The target was RNA polymerase subunit sigma-70 from Bacillales, or possibly one domain of it.

Target sequence: MQHDEEIISAAIQGDRIALQNLLKSEKEKLYRMAYTYVKNEDDALEVFQQTVLQAIESVHQLKEPQYFSTWLVRICINKALAFLKNNKKLIYMDEVEERNLDNGASADVAEQMDVSNALDSLPEKFKTALMLRYYQDFTVKQIATVMECPEGTVKTILHRGLGMLKKDLKGVYADERQRDFN

Starting nanobody, numbered sequentially along the chain: QVQLQESGGGLVQAGGSLRLSCAASERSISEYLMGWFRQAPGREREFLAQIGSILNQPYYAESVKDRTTISRDNAKNTVYLEMNNLNADDTGIYFCAAKYLGFDIRGGDADYWGQGTQVTVSS

Predicted starting complex, target first:
């Protein structure tokens, strides 16, 4: 079915109703993407709103309708990363107190938080590539489109990012072995 | 519309370093793939480097990657090129380029180009 390309072409040519319908259909995907980065419902809503505003301003520059979904995800990631960079100092200071009150995590949630923490400790390019590959199930080609780099570079980033993730997890296990020794 | 202005060219001794700036105006470069090219006398324009709009991920031409650095500062609306260990083959006009939501600028299909700045490497 190619109905999205006809609607996308109309949106590119200035049809605001077409664009609004497309953005409504992508709302859940964009919100989930934003939440993956900011991990807070109110912040994810703000990132989503900024994504919509930028999409409205920029859609006329999209030359090929087939890239609409990856184009929109690129905007969302850009807004999410800018949000974290601009608000990380303020949120971090407040979160120090809130982290001390974190409670109620289950064992399964604690294990997922360990992997999530390991991902969050990676430089942004490795974290972003791994999230696109494993959370969003994007192909290397789609990741290359989002990250604005050649597919060979994406493959290298994924390989090195997995290695960095495995190293962090091995460090946790090594500490546990030393404690068992004692 | 993005307007690009290169600076920092001139005469450089062999073995020296090149430090170029490209100031953008009229529009923010924050959504643009940015790149640097050069054109030696009698040769076709050659891709040197590009830097992405999302993660500032750089990519370099294989021939220069060991001695070249591209960077950007969106707050200053500027992109930079540094190249070390220059030789005579590095003489040419250096161009800044911008492409909206481009995946790859290597083909020279940029949306906007600077006027270029001359770099001459003396032996």
């Amino acid at each position: 079915m190619q109905h999205d390309e006809e609607i996308i072409s109309a949106a590119i040519q200035g049809d605001r109703i077409a664009l609004q319908n497309l953005l409504k259909s992508e709302k859940e995907k964009l919100y989930r993407m934003a939440y993956t980065y900011v991990k807070n419902e109110d912040d994810a809503l703000e990132v989503f709103q900024q994504t919509v505003l930028q999409a409205i301003e920029s859609v006329h520059q999209l030359k090929e309708p087939q890239y609409f979904s990856t184009w929109l995800v690129r905007i969302c990631i850009n807004k999410a990363l800018a949000f974290l960079k601009n608000n990380k100092k303020l949120i971090y200071m407040d979160e120090v107190e809130e982290r001390n009150l974190d409670n109620g995590a289950s064992a399964d949630v604690a294990e997922q938080m360990d992997v999530s923490n390991a991902l969050d400790s990676l430089p942004e390019k490795f974290k972003t590539a791994l999230m696109l590959r494993y959370y969003q199930d994007f192909t290397v080609k789609q990741i290359a489109t989002v990250m604005e780099c050649p597919e060979g570079t994406v493959k290298t980033i994924l390989h090195r990012g997995l290695g960095m993730l495995k190293k962090d997890l091995k460090g946790v296990y090594a500490d546990e072995r030393q404690r068992d020794f004692n | 519309q993005v307007q690009l202005q290169e600076s920092g060219g001139g005469l450089v001794q062999a073995g020296g370093s090149l430090r170029l700036s490209c100031a953008a105006s009229e529009r923010s470069i924050s959504e643009y793939l940015m790149g640097w090219f050069r054109q030696a006398p009698g040769r076709e324009r050659e891709f040197l480097a590009q830097i992405g709009s999302i993660l500032n991920q750089p990519y370099y031409a294989e021939s220069v990657k060991d001695r070249t650095t591209i960077s950007r500062d969106n707050a200053k609306n500027t992109v930079y090129l540094e190249m070390n260990n220059l030789n005579a083959d590095d003489t040419g006009i250096y161009f800044c380029a911008a492409k909206y939501l481009g995946f790859d600028i290597r083909g020279g299909d940029a949306d906007y180009w600077g006027q270029g700045t001359q770099v001459t490497v003396s032996s």

All structures and effects on binding described here were computed, not measured, and reflect how a structure prediction model judged the interface.

The first step, Ser30Met in the binder's CDR1, was predicted to weaken binding. Ser30 had only grazed target Asn78, and with methionine the nanobody could no longer be placed reliably. A long, nonpolar side chain may have fitted poorly beside this polar helix residue. The starting design remained the baseline, the design on which the next substitution was made and against which it was compared.

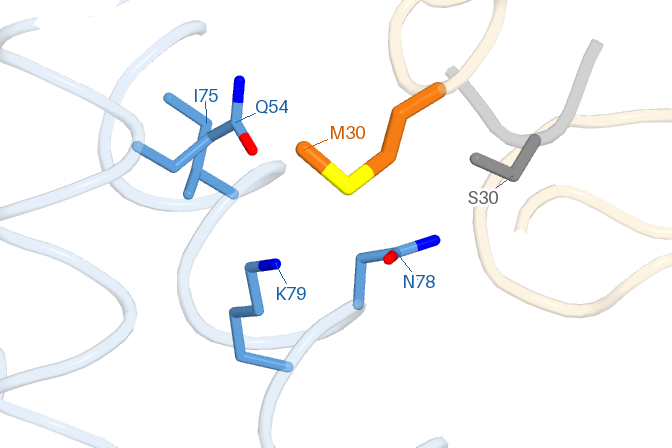
Ser30Met near target Gln54, Ile75, Asn78 and Lys79, with the old side chain in gray, the new one in orange and target residues in blue. Only one of the repeated predictions is pictured each time, with dashes for its possible hydrogen bonds; a bond that most other predictions lack is treated as absent in the text.

The next step combined Arg27His in CDR1 with Leu55Gln and Gln57Asp in CDR2, and was computed to be strongly unfavorable. Leu55 had rested against target Lys125, while Arg27 and Gln57 had lightly brushed target Gln61 and Cys149, respectively. The variant had no dependable binding orientation. Making position 55 polar may have spoiled a hydrophobic contact, but the three effects could not be separated, and all three substitutions were dropped.

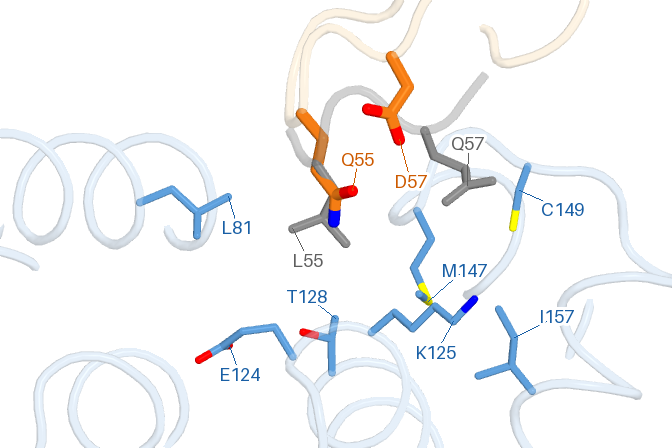
Leu55Gln and Gln57Asp, with target residues including Leu81, Lys125, Met147 and Cys149.

Pro58Arg, in CDR2, was predicted to strengthen binding. Neither residue touched the target consistently, so the contacts did not explain the gain. Proline restricts the backbone, and its removal may have let the loop settle differently. Arg58 entered the baseline.

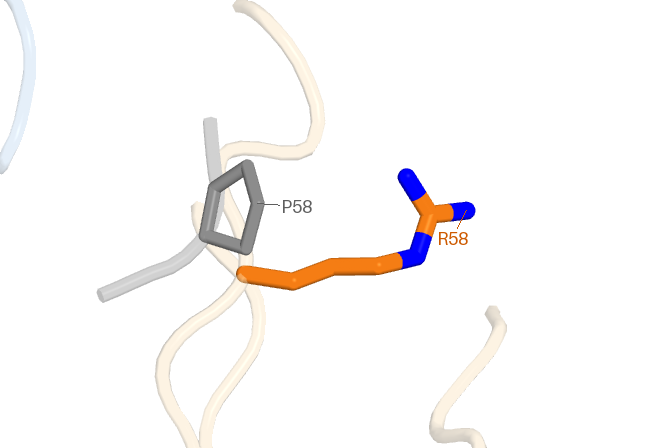
Pro58Arg, with no target residue close enough to be drawn.

Glu31Asp, in CDR1, was predicted to weaken binding greatly. Glu31 had lain against target Gln54 and formed hydrogen bonds with it and with Ser58, whereas the aspartate variant gave no trustworthy complex. Aspartate keeps the charge but is one methylene group shorter, which suggested that reach mattered here. Glutamate was retained.

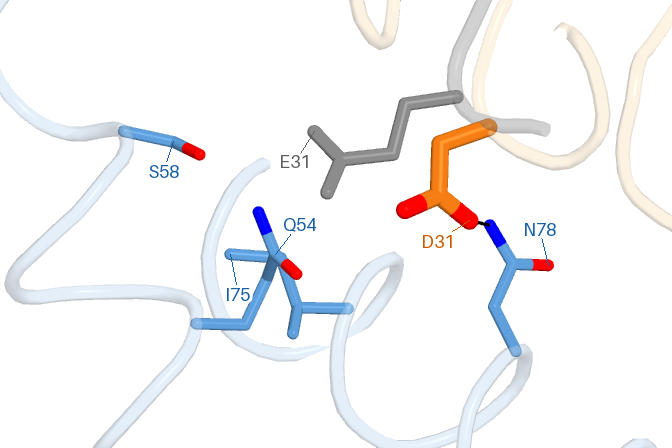
Glu31Asp beside target Gln54, Ser58, Ile75 and Asn78.

Gly52Ser in CDR2, together with Phe103Ser and Ile105Val in CDR3, was computed to be favorable. Ser52 pressed against target Glu148, which glycine had hardly reached. Phe103 had also lain against Glu148 in the baseline, but Ser103 instead met target Ala144 and formed a main-chain to main-chain hydrogen bond with target Cys149. Position 105 had no persistent contact before or after.

Elsewhere, binder Leu55 gained contact with target Leu81 and binder Leu101 with target Thr145, although the backbone of binder Ile54 lost its hydrogen bond to Glu148. Removing the bulky ring may have let CDR3 approach the target backbone, but no single substitution could be credited. All three were carried forward.

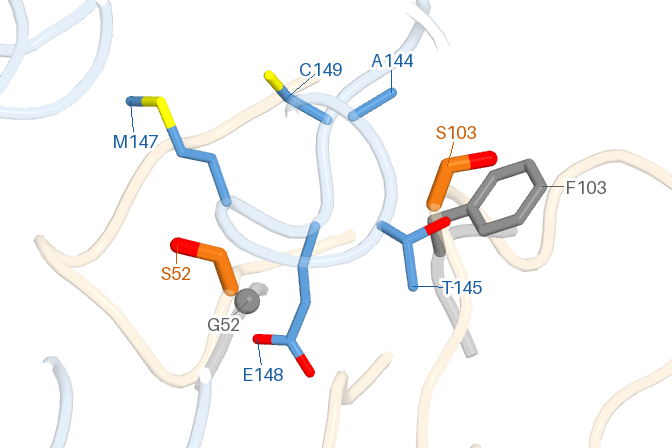
Phe103Ser and Gly52Ser, with target Ala144, Thr145, Met147, Glu148 and Cys149.

Glu31Asp was then tried on the new baseline, where it was computed to be unfavorable. Here Glu31 lay against target Gln54, and its backbone formed a hydrogen bond with target Arg74. Aspartate preserved that bond but left Gln54 and bonded to target Asn78. The shorter side chain had found another partner, apparently an inadequate replacement, and Glu31 stayed.

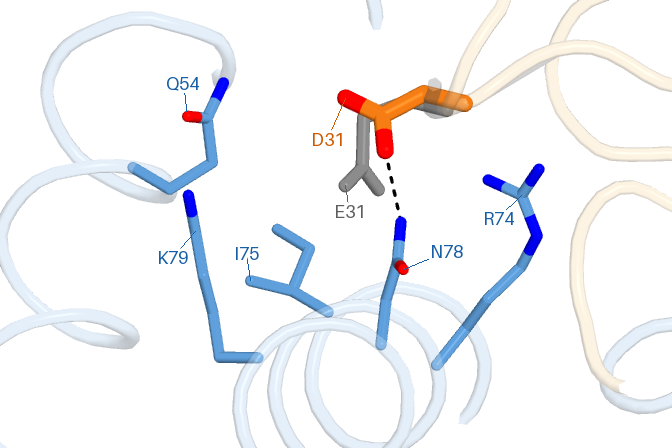
Glu31Asp, with target residues including Gln54, Arg74 and Asn78.

The model predicted weaker binding for Ser52Asn in CDR2. Asparagine kept the contact with target Glu148 and added a hydrogen bond to the backbone of target Met147, but binder Gln57 lost its contact with target Lys125. The larger side chain may have nudged the loop out of position, at a cost that the extra bond did not repay. Serine was kept.

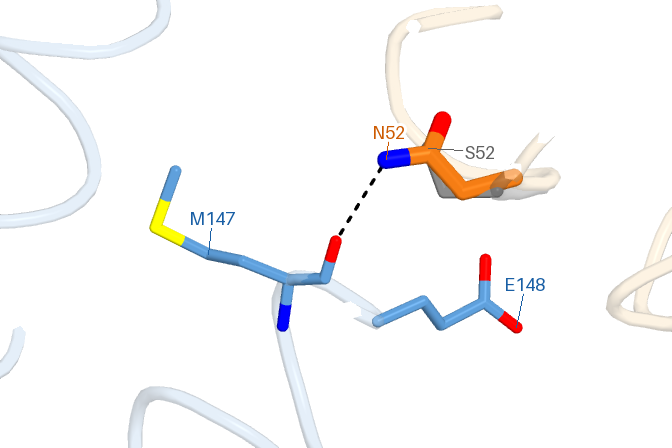
Ser52Asn next to target Met147 and Glu148.

A step joining Leu33Ser in CDR1, Leu55Glu in CDR2 and Asp111Glu in CDR3 was computed to be highly unfavorable. In the baseline, Leu33 leaned on target Glu148, Leu55 nestled among target Leu81, Glu124 and Lys125, and Asp111 formed a salt bridge with target Lys63. The variant's placement was too uncertain for its contacts to be read. A carboxylate at position 55 could have suited neither the nonpolar Leu81 nor the acidic Glu124, though the other substitutions may also have contributed. None was adopted.

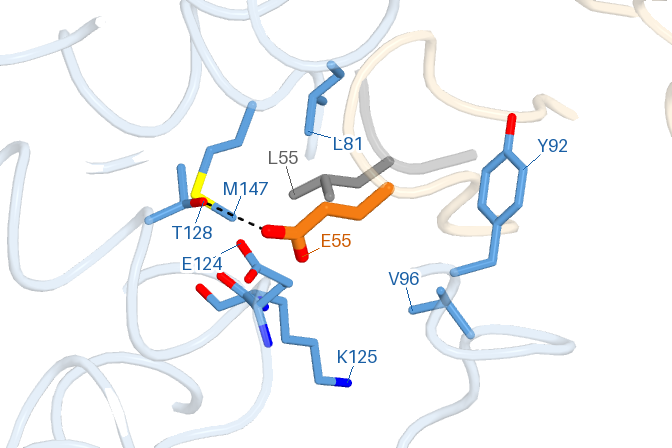
Leu55Glu among target residues including Leu81, Glu124, Lys125 and Thr128.

Asp111Thr alone left predicted binding essentially unchanged. The salt bridge with target Lys63 disappeared, and threonine found no lasting partner. This ion pair therefore seemed to contribute little, as is common when water competes for both charges. The baseline kept Asp111.

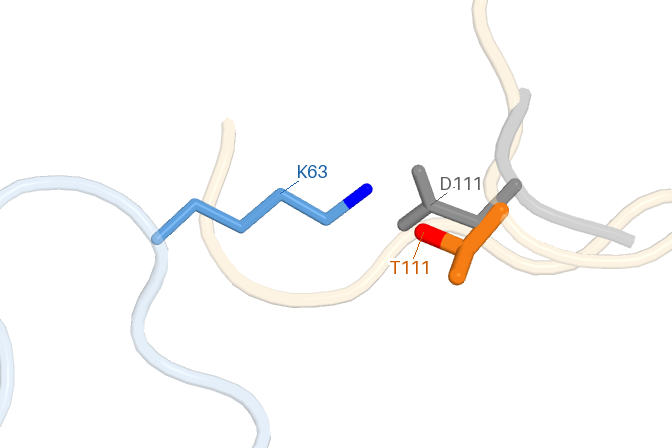
Asp111Thr and target Lys63.

Asp104Val, in CDR3, was likewise computed to be neutral. Aspartate had only skimmed target Pro150, whereas valine sat against it. Although a nonpolar side chain is a reasonable partner for a proline ring, the added contact brought no evident benefit, and the substitution was not retained.

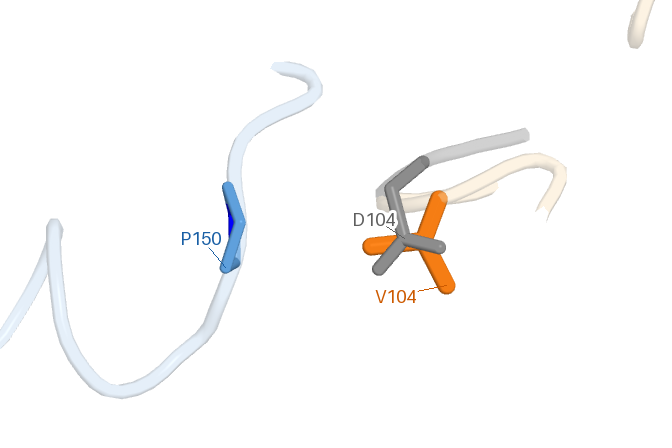
Asp104Val beside target Pro150.

Tyr59Trp in CDR2, with Tyr100Trp and Arg106Lys in CDR3, was predicted to weaken binding severely. Position 59 shifted from target Pro150 to Cys149, and position 106 lost its faint contact with Pro150. Tyr100 had lain against target Gln61 and Trp71 and formed a hydrogen bond with the latter. Trp100 touched both, and target Leu62 as well, but lacked that bond. Binder Arg27 also gained contact with Gln61.

The larger rings thus reached new neighbors, perhaps at the expense of a more exact fit. The loss could not be assigned to any one substitution, and the baseline stood.

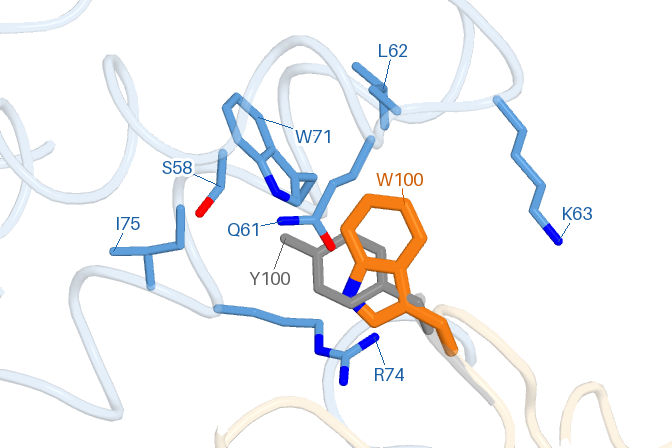
Tyr100Trp, with target residues including Gln61, Leu62 and Trp71.

Gln57Ile, in CDR2, was computed to be favorable. Glutamine had rested against target Lys125, and isoleucine kept that contact while also engaging target Met147 and Cys149. These sulfur-containing side chains and the aliphatic stem of lysine can form a hydrophobic patch, which probably suited a branched hydrocarbon better than a polar amide. Ile57 joined the baseline.

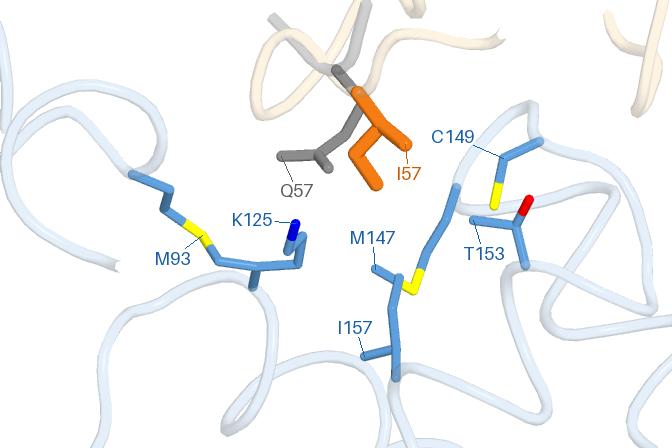
Gln57Ile, with target residues including Lys125, Met147 and Cys149.

Predicted binding was about the same after Asp111Asn in CDR3. The salt bridge with target Lys63 dwindled to a glancing contact. Binder Ile54 exchanged target Val146 for Leu81, and binder Arg106 lost contact with target Pro150. As with threonine, removing the charge appeared to cost little, but it offered no gain, so aspartate remained.

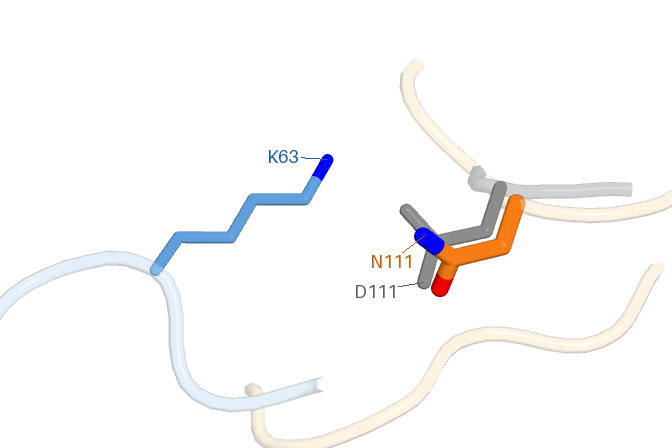
Asp111Asn and target Lys63.

Asn56Gly, in CDR2, had no appreciable effect on predicted binding. A marginal contact with target Tyr92 vanished, and binder Ile54 again traded target Val146 for Leu81. In CDR1, the hydrogen bonds from the Ser30 backbone to target Asn78 and from Glu31 to target Gln54 were lost. The result suggested that neither the Asn56 side chain nor those particular bonds were indispensable. The baseline was left as it was.

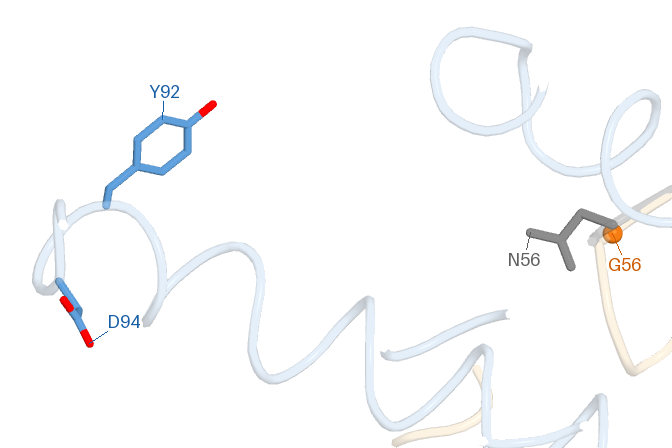
Asn56Gly near target Tyr92 and Asp94.

Gly107Asn, in CDR3, was computed to be neutral. Neither residue made regular contact with the target, and the loop apparently accommodated the added side chain. It was not carried forward.

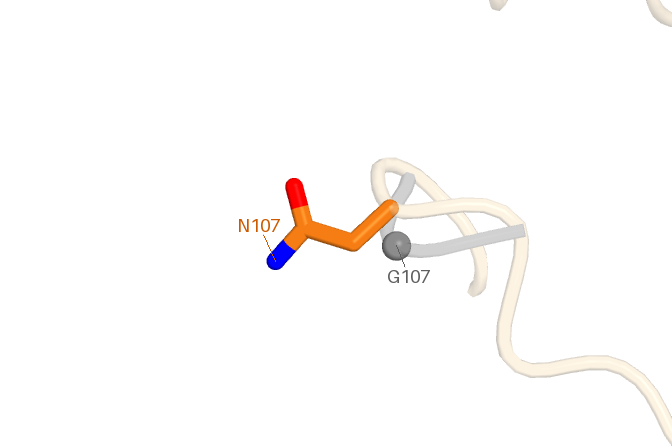
Gly107Asn, with no target residue near enough to be drawn.

Ser30Phe and Leu33Ile in CDR1, combined with Ser103Glu in CDR3, were predicted to weaken binding markedly. Position 30 lost its backbone hydrogen bond to target Asn78, and the new ring lay against target Gln54. Ile33 touched target Glu148, as leucine had. Glu103 preserved the contact with target Ala144 and the main-chain bond to Cys149, but brought its negative charge close to target Glu151. Repulsion there and bulk at position 30 were both plausible causes, though neither was isolated. The set was discarded.

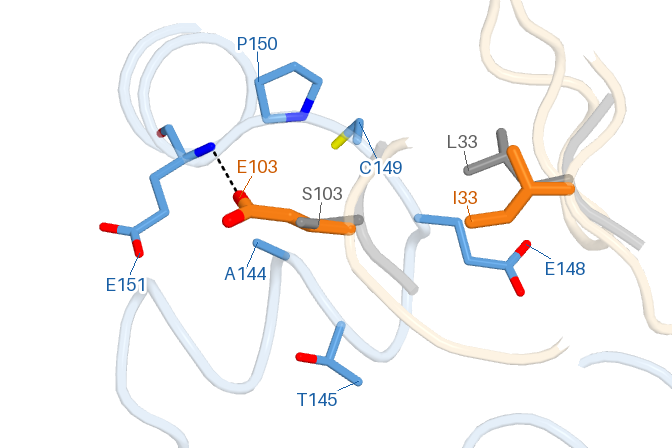
Ser103Glu and Leu33Ile, with target residues including Ala144, Glu148, Cys149 and Glu151.

For Ser52Tyr in CDR2, the computed effect was strongly unfavorable. Serine had fitted against target Glu148, but with tyrosine the model found no convincing arrangement of the two proteins. Together with the asparagine result, this suggested that the space beside the target loop admitted only a small side chain. Ser52 stayed.

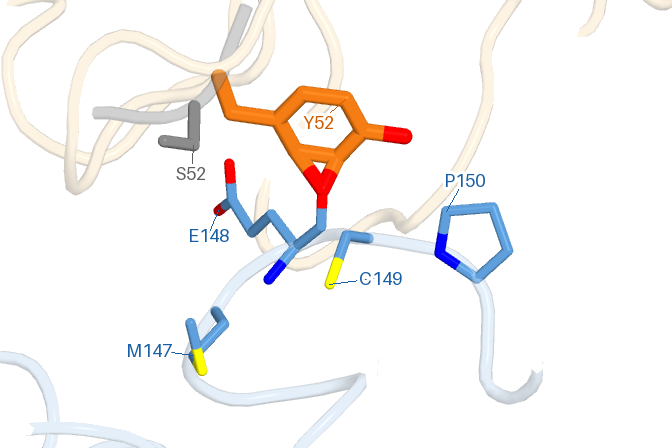
Ser52Tyr beside target Met147, Glu148, Cys149 and Pro150.

Glu31His, in CDR1, was predicted to weaken binding substantially. In this baseline, Glu31 both lay against target Gln54 and formed a hydrogen bond with it. Histidine kept the backbone bond to target Arg74 but abandoned Gln54, resting against target Asn78 and bonding to it. Aspartate had made a similar switch, so staying in contact with Gln54 seemed to matter more than simply having a hydrogen-bond partner. Glutamate was retained.

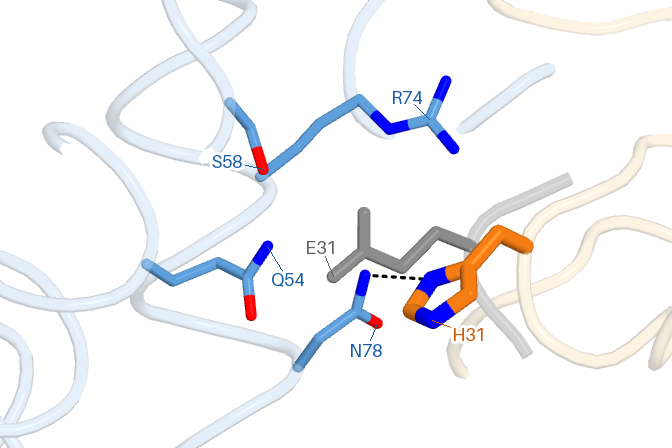
Glu31His, with target Gln54, Ser58, Arg74 and Asn78.

The best design overall was the baseline established by Gln57Ile, which carried Gly52Ser, Gln57Ile, Pro58Arg, Phe103Ser and Ile105Val. It was predicted to bind far more strongly than the starting nanobody, and its interface was modelled with confidence.

Final sequence: QVQLQESGGGLVQAGGSLRLSCAASERSISEYLMGWFRQAPGREREFLAQISSILNIRYYAESVKDRTTISRDNAKNTVYLEMNNLNADDTGIYFCAAKYLGSDVRGGDADYWGQGTQVTVSS

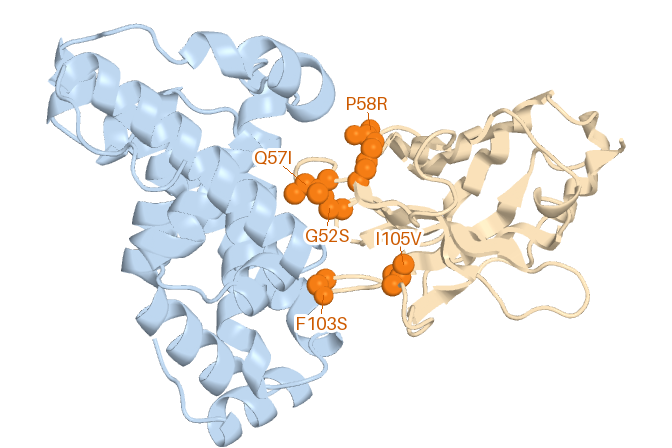
The final complex, with the target in pale blue, the binder in pale orange and the side chains that differ from the start as orange spheres.

For this target, the predictions favored a hydrophobic face on CDR2. Binder Ile54 met target Ile77, Asn78 and Val146; Leu55 met Leu81, Glu124, Lys125 and Thr128; and Ile57 met Lys125, Met147 and Cys149. The clearest evidence was at position 57, where isoleucine alone brought a gain. Polar replacements for Leu55 fared badly, though only in combinations. Arginine was preferred to proline at position 58, without any direct contact to explain it.

Around the target loop from Glu148 to Pro150, the predictions favored small residues at binder positions 52 and 103. Ser52 fitted against Glu148, where larger side chains were best avoided, and Ser103 shared a main-chain hydrogen bond with Cys149. An acid at 103 was suspect because of target Glu151. Binder Leu33 and Ser53 also engaged Glu148, while Tyr59 and Arg106 lay against Pro150.

On the target's helices, the predictions favored glutamate at binder position 31, reaching Gln54, over aspartate or histidine. They also favored serine over bulky nonpolar residues at 30. Binder Tyr100 and Leu101 supplied aromatic and aliphatic contacts around target Trp71, although neither was varied alone. Binder positions 56, 104, 107 and 111 tolerated substitution, even at the cost of the salt bridge to target Lys63. Added contacts were no guarantee of a predicted gain, and the model preferred side chains whose size and polarity matched their surroundings.